Side-chain edits to a minibinder against an Agaricales heme haloperoxidase family protein

The target is a heme haloperoxidase family profile domain-containing protein from Agaricales, possibly one domain of it: MSTHPKVDRKGGKACPATGNTHDYQAPGEGDSRSVCPALNAMANHEYIRRDGKKLSTLELYRGLKACYGLSSPLAGILVAGAWLLFGRFGRITLFDIGRHNAIEHDASVVHLDCPPGEKYAPIAIQQDFVNDFAEHVRQAASTAAGRELAEAEVVVTMHDMAATRVRRESSSKSLDVIHANIASGELAAILDIWNRTVDGKQGVPLPWIRTWLSLERLPEGWRPDHTQTLRNQLKGVKAIRAEMKKIRDEEAAAAKS

The starting design is a three-helix minibinder of 63 residues: QNFADVFEDNLDNYEVGLEAMEMILAAAEAMSDGSRDSRMRIAIAERIKRQLEERIREKRAAQ

Structure prediction before any mutation:
């Protein structure tokens, strides 16, 4: 029987659809978690079972819609894709999602690559990767602004995500086209789900990225403010991949000059 | 039941869904090891794709 840390009651009012306040609770001993911070945050906020076990397709589908405001087509496609690609049918644990080269892939923003000969990638968040990501984004924004910016002033943009992908892929095993698309899809989802306007700039507030990636926790008071659509998700994937190509081409041109 | 029911009933929505399912089917085929489970996953993806294709045909015929 797993034990859970004390529930953090700072969350908010009960969700009208579920009657649950969805307060944060860190994983307890014996709880199952995945390589996907978005799914882990759902369990930590009880949008799916906190123990991350015996998850049905319907539970995950409803959880994605309730937690992140996903449209029915997008939630349906993600759930169908997850079950079809990770090799199991029926109820699953969140750990099952981390099977290497099903959905999970090398060059993760937050996780170490899967060790040679292992079936599952490590699920622990690498805080150094999160810190490196955050500092690269903050430095780039500071340079563009012509002054040192505090993290609270910074948003993460599509360009920042693409640049991060380029850096991670340069230090990892090459991804095939399918897993490159999955990796870009993860970032497109983040950019859509968490997008806000801060001081006239559109992007994901950098402090939210830290809360979400480092703690697998929703920002205080956060709720979805728009419906995430499948069309926007596909557009986002294509945009990130185009930006990655642009960055690589520019780097190649600079190296030659 | 019919997976296409998760989509709003319009041509554009079904077409975007078909594009996504083509990517999922391609991934399932690339990951296939020939096992029964791999063949079942491909068959399910193909069924979902066919359901979306039928909805697209119905919408185009109604135009």
């Amino acid at each position: 029987m797993s034990t859970h840390p004390k529930v953090d009651r700072k969350g908010g009012k009960a969700c009208p659809a579920t009657g649950n306040t969805h307060d944060y609770q860190a994983p307890g001993e014996g709880d199952s978690r995945s390589v996907c911070p978005a799914l882990n945050a759902m369990a930590n906020h009880e949008y799916i079972r906190r123990d991350g076990k015996k998850l049905s397709t319907l539970e995950l589908y409803r959880g994605l819609k309730a937690c992140y405001g996903l449209s029915s087509p997008l939630a349906g496609i993600l759930v169908a894709g997850a079950w079809l690609l990770f090799g199991r049918f029926g109820r699953i644990t969140l750990f099952d999602i981390g099977r290497h080269n099903a959905i999970e892939h090398d060059a993760s923003v937050v996780h170490l690559d899967c060790p040679p000969g292992e079936k599952y990638a490590p699920i622990a968040i690498q805080q150094d990767f999160v810190n490196d990501f955050a500092e690269h984004v903050r430095q780039a924004a500071s340079t563009a602004a012509g002054r040192e910016l505090a993290e609270a002033e910074v948003v993460v943009t599509m360009h920042d995500m693409a640049a991060t992908r380029v850096r991670r892929e340069s230090s990892s095993k090459s991804l095939d086209v399918i897993h490159a698309n999955i990796a870009s899809g993860e970032l497109a989802a983040i950019l859509d789900i968490w997008n806000r306007t801060v001081d006239g700039k559109q992007g994901v507030p950098l402090p939210w990225i830290r809360t979400w990636l480092s703690l697998e926790r929703l920002p205080e008071g956060w709720r979805p403010d728009h419906t995430q659509t499948l069309r926007n998700q596909l557009k986002g994937v294509k945009a990130i991949r185009a930006e990655m190509k642009k960055i690589r081409d520019e780097e190649a041109a600079a190296a030659k000059s | 039941q019919n997976f296409a029911d998760v989509f709003e009933d319009n041509l554009d929505n079904y077409e975007v869904g078909l594009e996504a399912m083509e990517m999922i089917l391609a991934a399932a085929e690339a990951m296939s090891d020939g096992s029964r489970d791999s063949r079942m996953r491909i068959a399910i993806a193909e069924r979902i794709k066919r359901q979306l294709e039928e909805r697209i045909r119905e919408k185009r015929a109604a135009q």

The site is a largely helical, hydrophobic surface. Binder helix 1 lies along target S72 to A80, and helix 2 crosses I77, L85, N181 and L230, bringing acidic residues near target R231 and K238. Helix 3 meets target L84 and the loop holding G87 and F89. Every residue named here with a number up to 45 is the binder's, and those from 61 upward are the target's. All structures and binding outcomes here are computed predictions, not measured results.

The starting design is the first baseline. Round 1 tests A45R, which scores far below it. A45 only grazes target L84, and the arginine variant cannot be placed on the target with confidence. A long, charged side chain may fit poorly beside that leucine, but there are no reliable new contacts to confirm this.

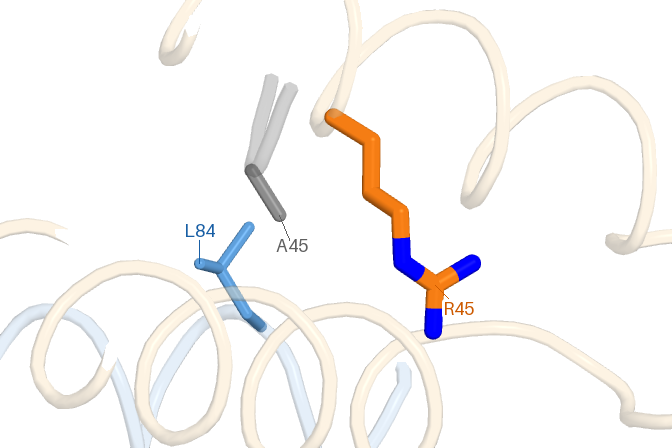
A45R laid onto the earlier design's pose near target L84, with the old side chain gray, the new one orange and target residues blue. Dashes in these pictures mark polar contacts in a single prediction; the text counts only contacts that most of the models share.

Round 2, F7W+M21Y+R41M+A45F, is strongly disfavored by the calculation. In the baseline, F7 and M21 both rest against target I77, A45 lies near L84, and R41 hydrogen-bonds to the backbone of L84 and G87. The variant has no dependable binding geometry. Larger rings could crowd the surface, and methionine cannot replace those hydrogen bonds, but this round does not separate the effects.

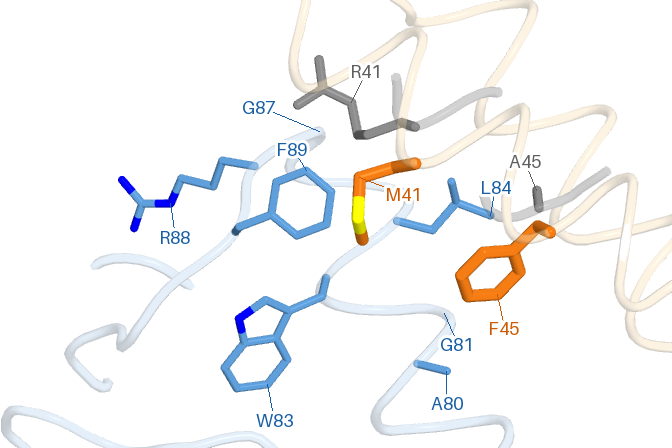
R41M and A45F with target A80, G81, W83, L84 and G87 to F89.

In round 3, V6L is predicted to be advantageous. Valine touches target S72, while the longer leucine keeps that contact and reaches Y61, whose ring is a plausible partner for a nonpolar side chain. Elsewhere, N13 gains a hydrogen bond to target R231 and F7 loses I77, so the benefit may not be wholly local. V6L enters the baseline.

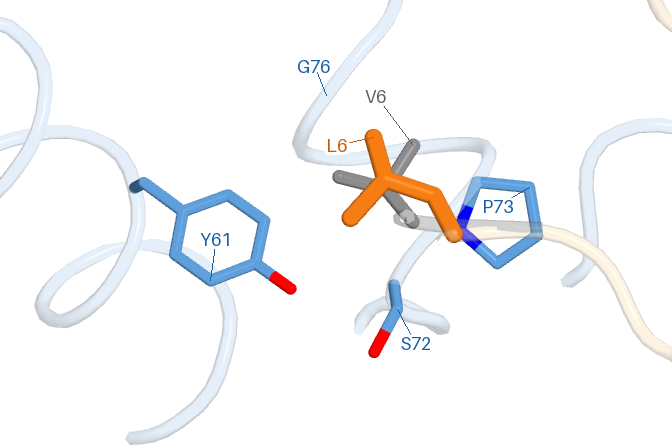
V6L with target Y61, S72, P73 and G76.

Round 4 makes A28L, which is superior by the score and is carried forward with V6L. Alanine scarcely reaches target L85, whereas leucine settles against both L84 and L85, probably filling a gap and burying hydrophobic surface. Other contacts shift too: F7 trades target L230 for I77, D12 leans on R231, N13 gives up its R231 hydrogen bond and meets P73, and L6 leaves S72.

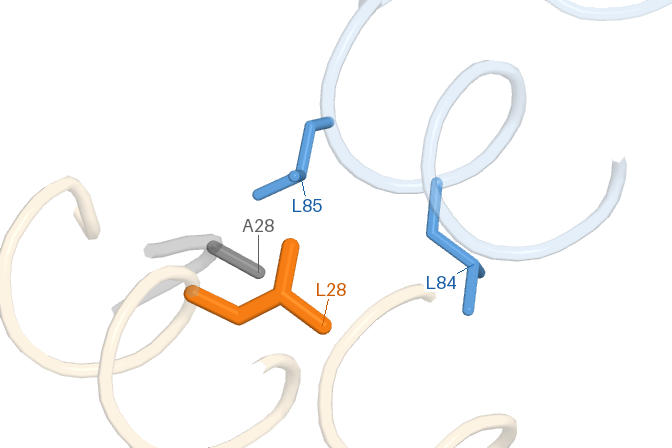
A28L with target L84 and L85.

Round 5 combines L6E+M23S+I24L+I44L and is computed to be highly unfavorable. Beforehand, L6 contacts target Y61, M23 contacts N181, I24 covers G81, and I44 sits on W83 and L84. Afterward, the binder's position is uncertain. Glutamate and serine remove nonpolar surface, and the leucines change the branching of interface side chains. Any of these could contribute.

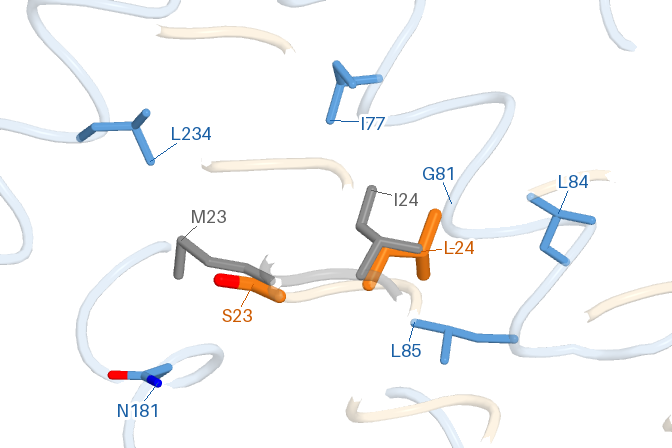
I24L and M23S with target I77, G81, L84, L85, N181 and L234.

N13M, in round 6, scores below the baseline. Methionine lies against target P73 as asparagine does and finds no new partner. Around it, D12 packs less closely with target R231, V16 loses L234, F7 moves from I77 to L230, and L6 regains S72. The longer side chain may disturb how neighboring residues seat.

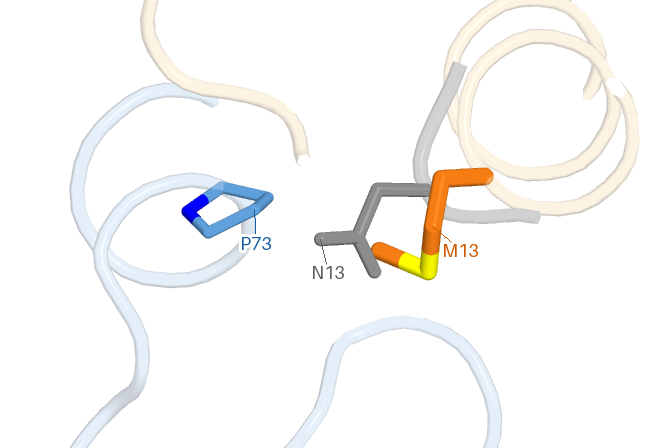
N13M with target P73.

Round 7 tests R41M alone, and it is predicted to be severely damaging. In the current baseline, R41 hydrogen-bonds to the backbone of target W83, L84 and G87 while lying against L84, G87 and F89. With methionine, no credible complex emerges. Methionine is long but has no side-chain donor for backbone carbonyls, which suggests that arginine's polar tip anchors helix 3. This edit could by itself account for the loss in round 2.

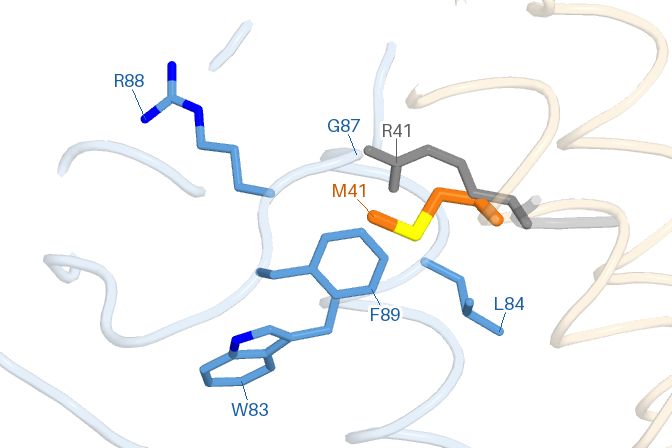
R41M with target W83, L84, G87, R88 and F89.

In round 8, D12A is disfavored by the calculation. Aspartate rests against target R231 and forms a salt bridge with it, while alanine is uncharged and hardly reaches it. The missing charge pair is the likeliest cause, although N13 also loses target P73 and V16 loses L234.

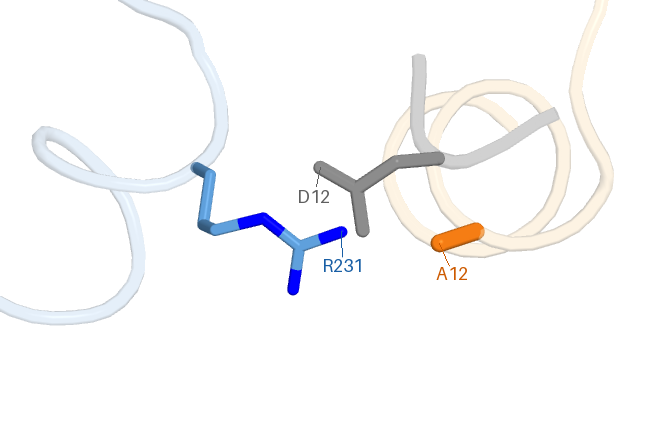
D12A with target R231.

Round 9 introduces A27F, which is far inferior by the score. The alanine methyl group sits against target I178, and the phenylalanine variant yields no trustworthy arrangement of the two chains. One inference is that a broad, rigid ring cannot adapt to the space beside I178.

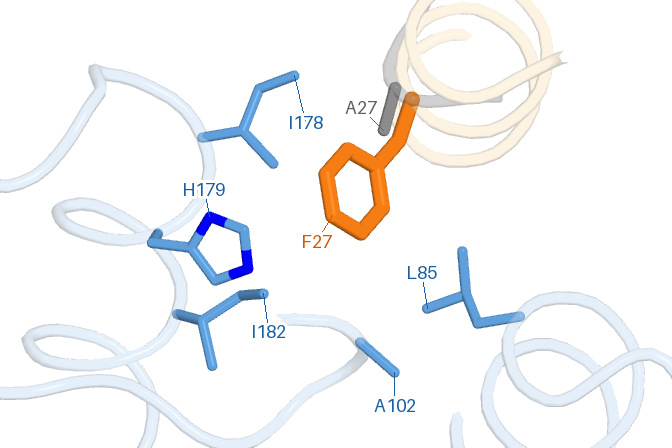
A27F with target L85, A102, I178, H179 and I182.

R41E, in round 10, scores far below the baseline. Glutamate still touches target L84 but loses the backbone hydrogen bonds and the contacts with G87 and F89. A carboxylate, like a backbone carbonyl, accepts hydrogen bonds, so the two are poor partners. Together with R41M, this points to a need for a long hydrogen-bond donor here.

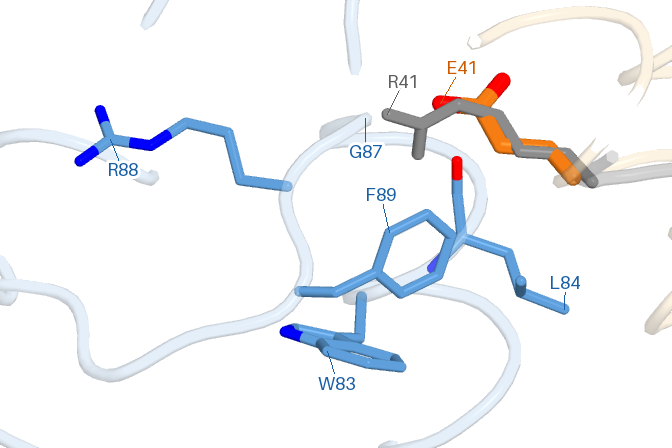
R41E with target W83, L84, G87, R88 and F89.

Round 11 tests E19A, and the calculation strongly disfavors it. Glutamate lays its carbon chain against target L234 and pairs its charge with K238. Alanine only brushes L234, and the salt bridge between D12 and target R231 disappears as well. Losing the pairing with both basic residues may explain the size of the drop.

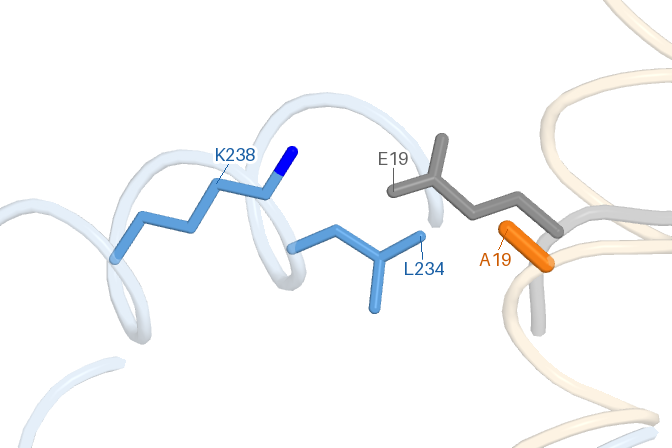
E19A with target L234 and K238.

In round 12, M23Y is predicted to be tolerated, scoring about level with the baseline. Tyrosine contacts target N181 just as methionine does, while V16 loses L234 and M40 loses F89. The position appears to have room for a ring without profiting from it, and M23 stays.

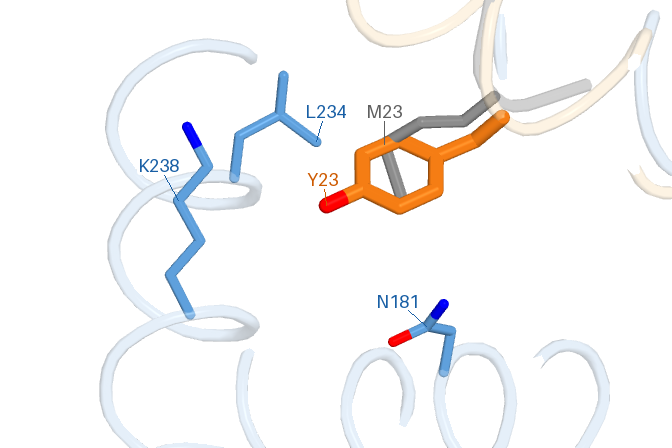
M23Y with target N181, L234 and K238.

Round 13 makes A27K, which is computed to be roughly neutral and is not kept. Lysine retains target I178, adds L85, A102, H179 and I182, and hydrogen-bonds to H179 and the backbone of N101. The cost of partly burying a charge may offset these gains, as may the looser packing of R41 against target L84. The contrast with A27F suggests that shape and flexibility matter more here than length.

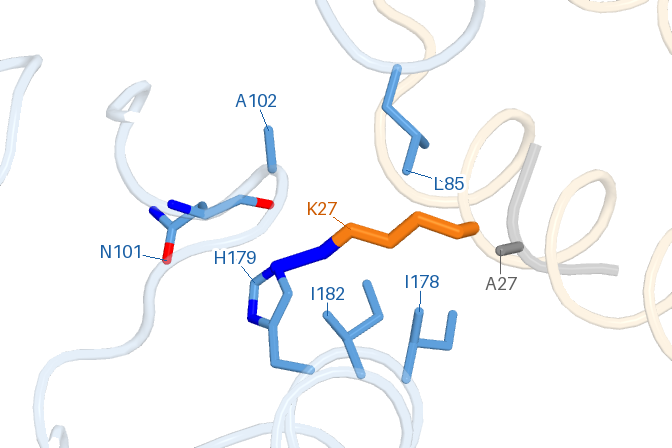
A27K with target L85, N101, A102, I178, H179 and I182.

N13V, in round 14, is inferior by the score. Valine preserves the contact with target P73, but D12 sits less snugly on R231 and R41 loses its hydrogen bond to G87. The local contact does not explain the decline. Since methionine also scores below asparagine, this position may prefer a polar side chain.

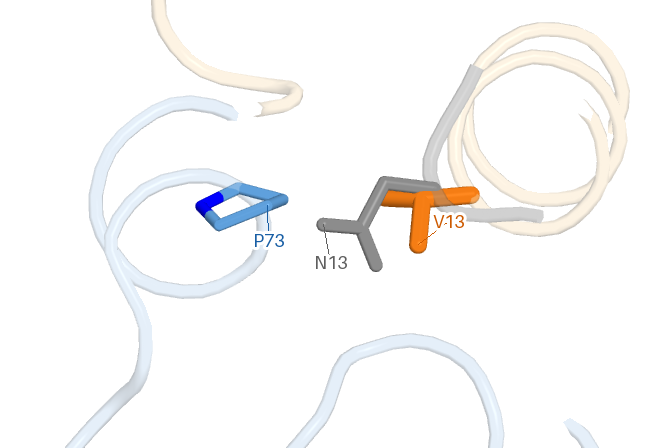
N13V with target P73.

Round 15, F3Q+L6M+I24L+R41V, is predicted to be very damaging. In the baseline, F3 covers target G76, I77 and A80, L6 meets Y61, I24 meets G81, and R41 bonds to the backbone around L84. The variant finds no well-defined placement. Given the single edits at position 41, losing arginine is probably sufficient, and the effects of the other edits remain unresolved.

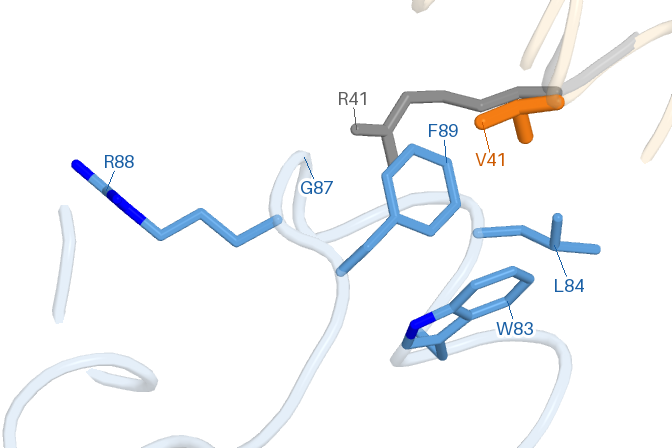
R41V laid onto the earlier design's pose, with target W83, L84, G87, R88 and F89.

Round 16, N2S+L6V+V16A+M31I, is favored by the calculation and becomes the baseline. Position 2 has no lasting target contact with either residue, and position 31 remains at the fringe of L85. The restored V6 touches both target Y61 and S72, so leucine is not required to reach Y61. A16 keeps target L230 and R231 but gives up L234. Meanwhile, E8 gains a hydrogen bond to target S72 and E19 a salt bridge to R231, though F3, D12 and A20 shed some packing. The smaller residue at 16 may let R231 approach E19, but no edit can be credited individually.

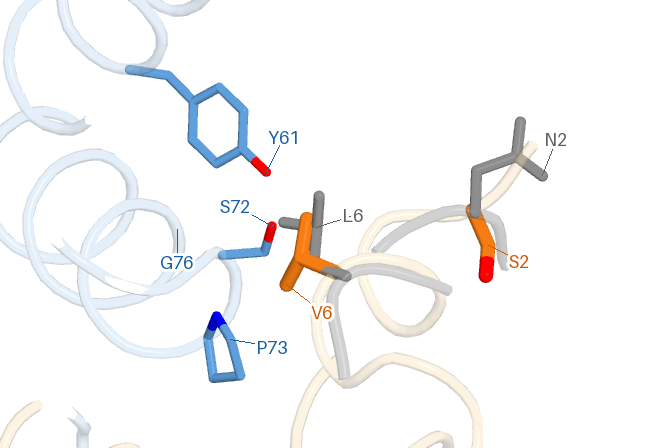
L6V and N2S with target Y61, S72, P73 and G76.

This design is the best overall, scoring far above the start with a confidently predicted interface. With position 6 back to valine, its net edits are N2S+V16A+A28L+M31I.

Final sequence: QSFADVFEDNLDNYEAGLEAMEMILAALEAISDGSRDSRMRIAIAERIKRQLEERIREKRAAQ

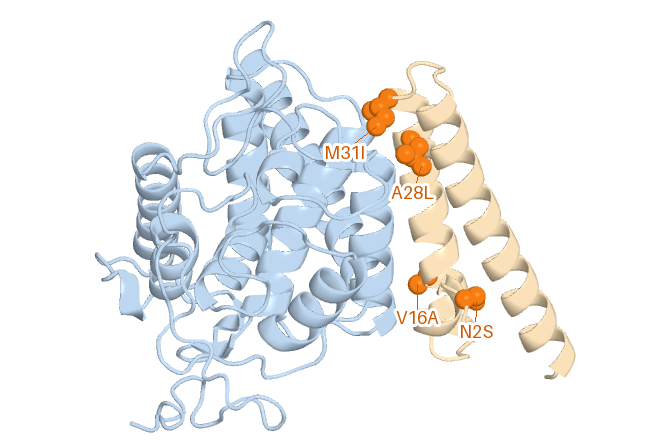
The final complex, with the target pale blue, the binder pale orange and side chains that differ from the start as orange spheres.

The predictions favor a binder with a hydrophobic center and polar anchors on either side. In the center, F3, F7, A20, M21 and I24 cover the target helix from P73 to G81, while L28, M40 and I44 cover L84, L85 and F89. Of these, only leucine at 28 is shown to improve the design by a single edit. On one side, position 41 calls for arginine to donate hydrogen bonds to the target backbone near L84. On the other, acidic side chains at 12 and especially 19 pair with target R231 and K238.

The predictions also favor valine or leucine at 6 within reach of target Y61, and asparagine over methionine or valine at 13. Alanine is acceptable at 16, at least alongside its companion edits, while tyrosine at 23 and lysine at 27 are tolerated without benefit. The changes to avoid are replacing R41, trimming D12 or E19 to alanine, putting a rigid ring at 27, and putting arginine, or perhaps any bulky residue, at 45.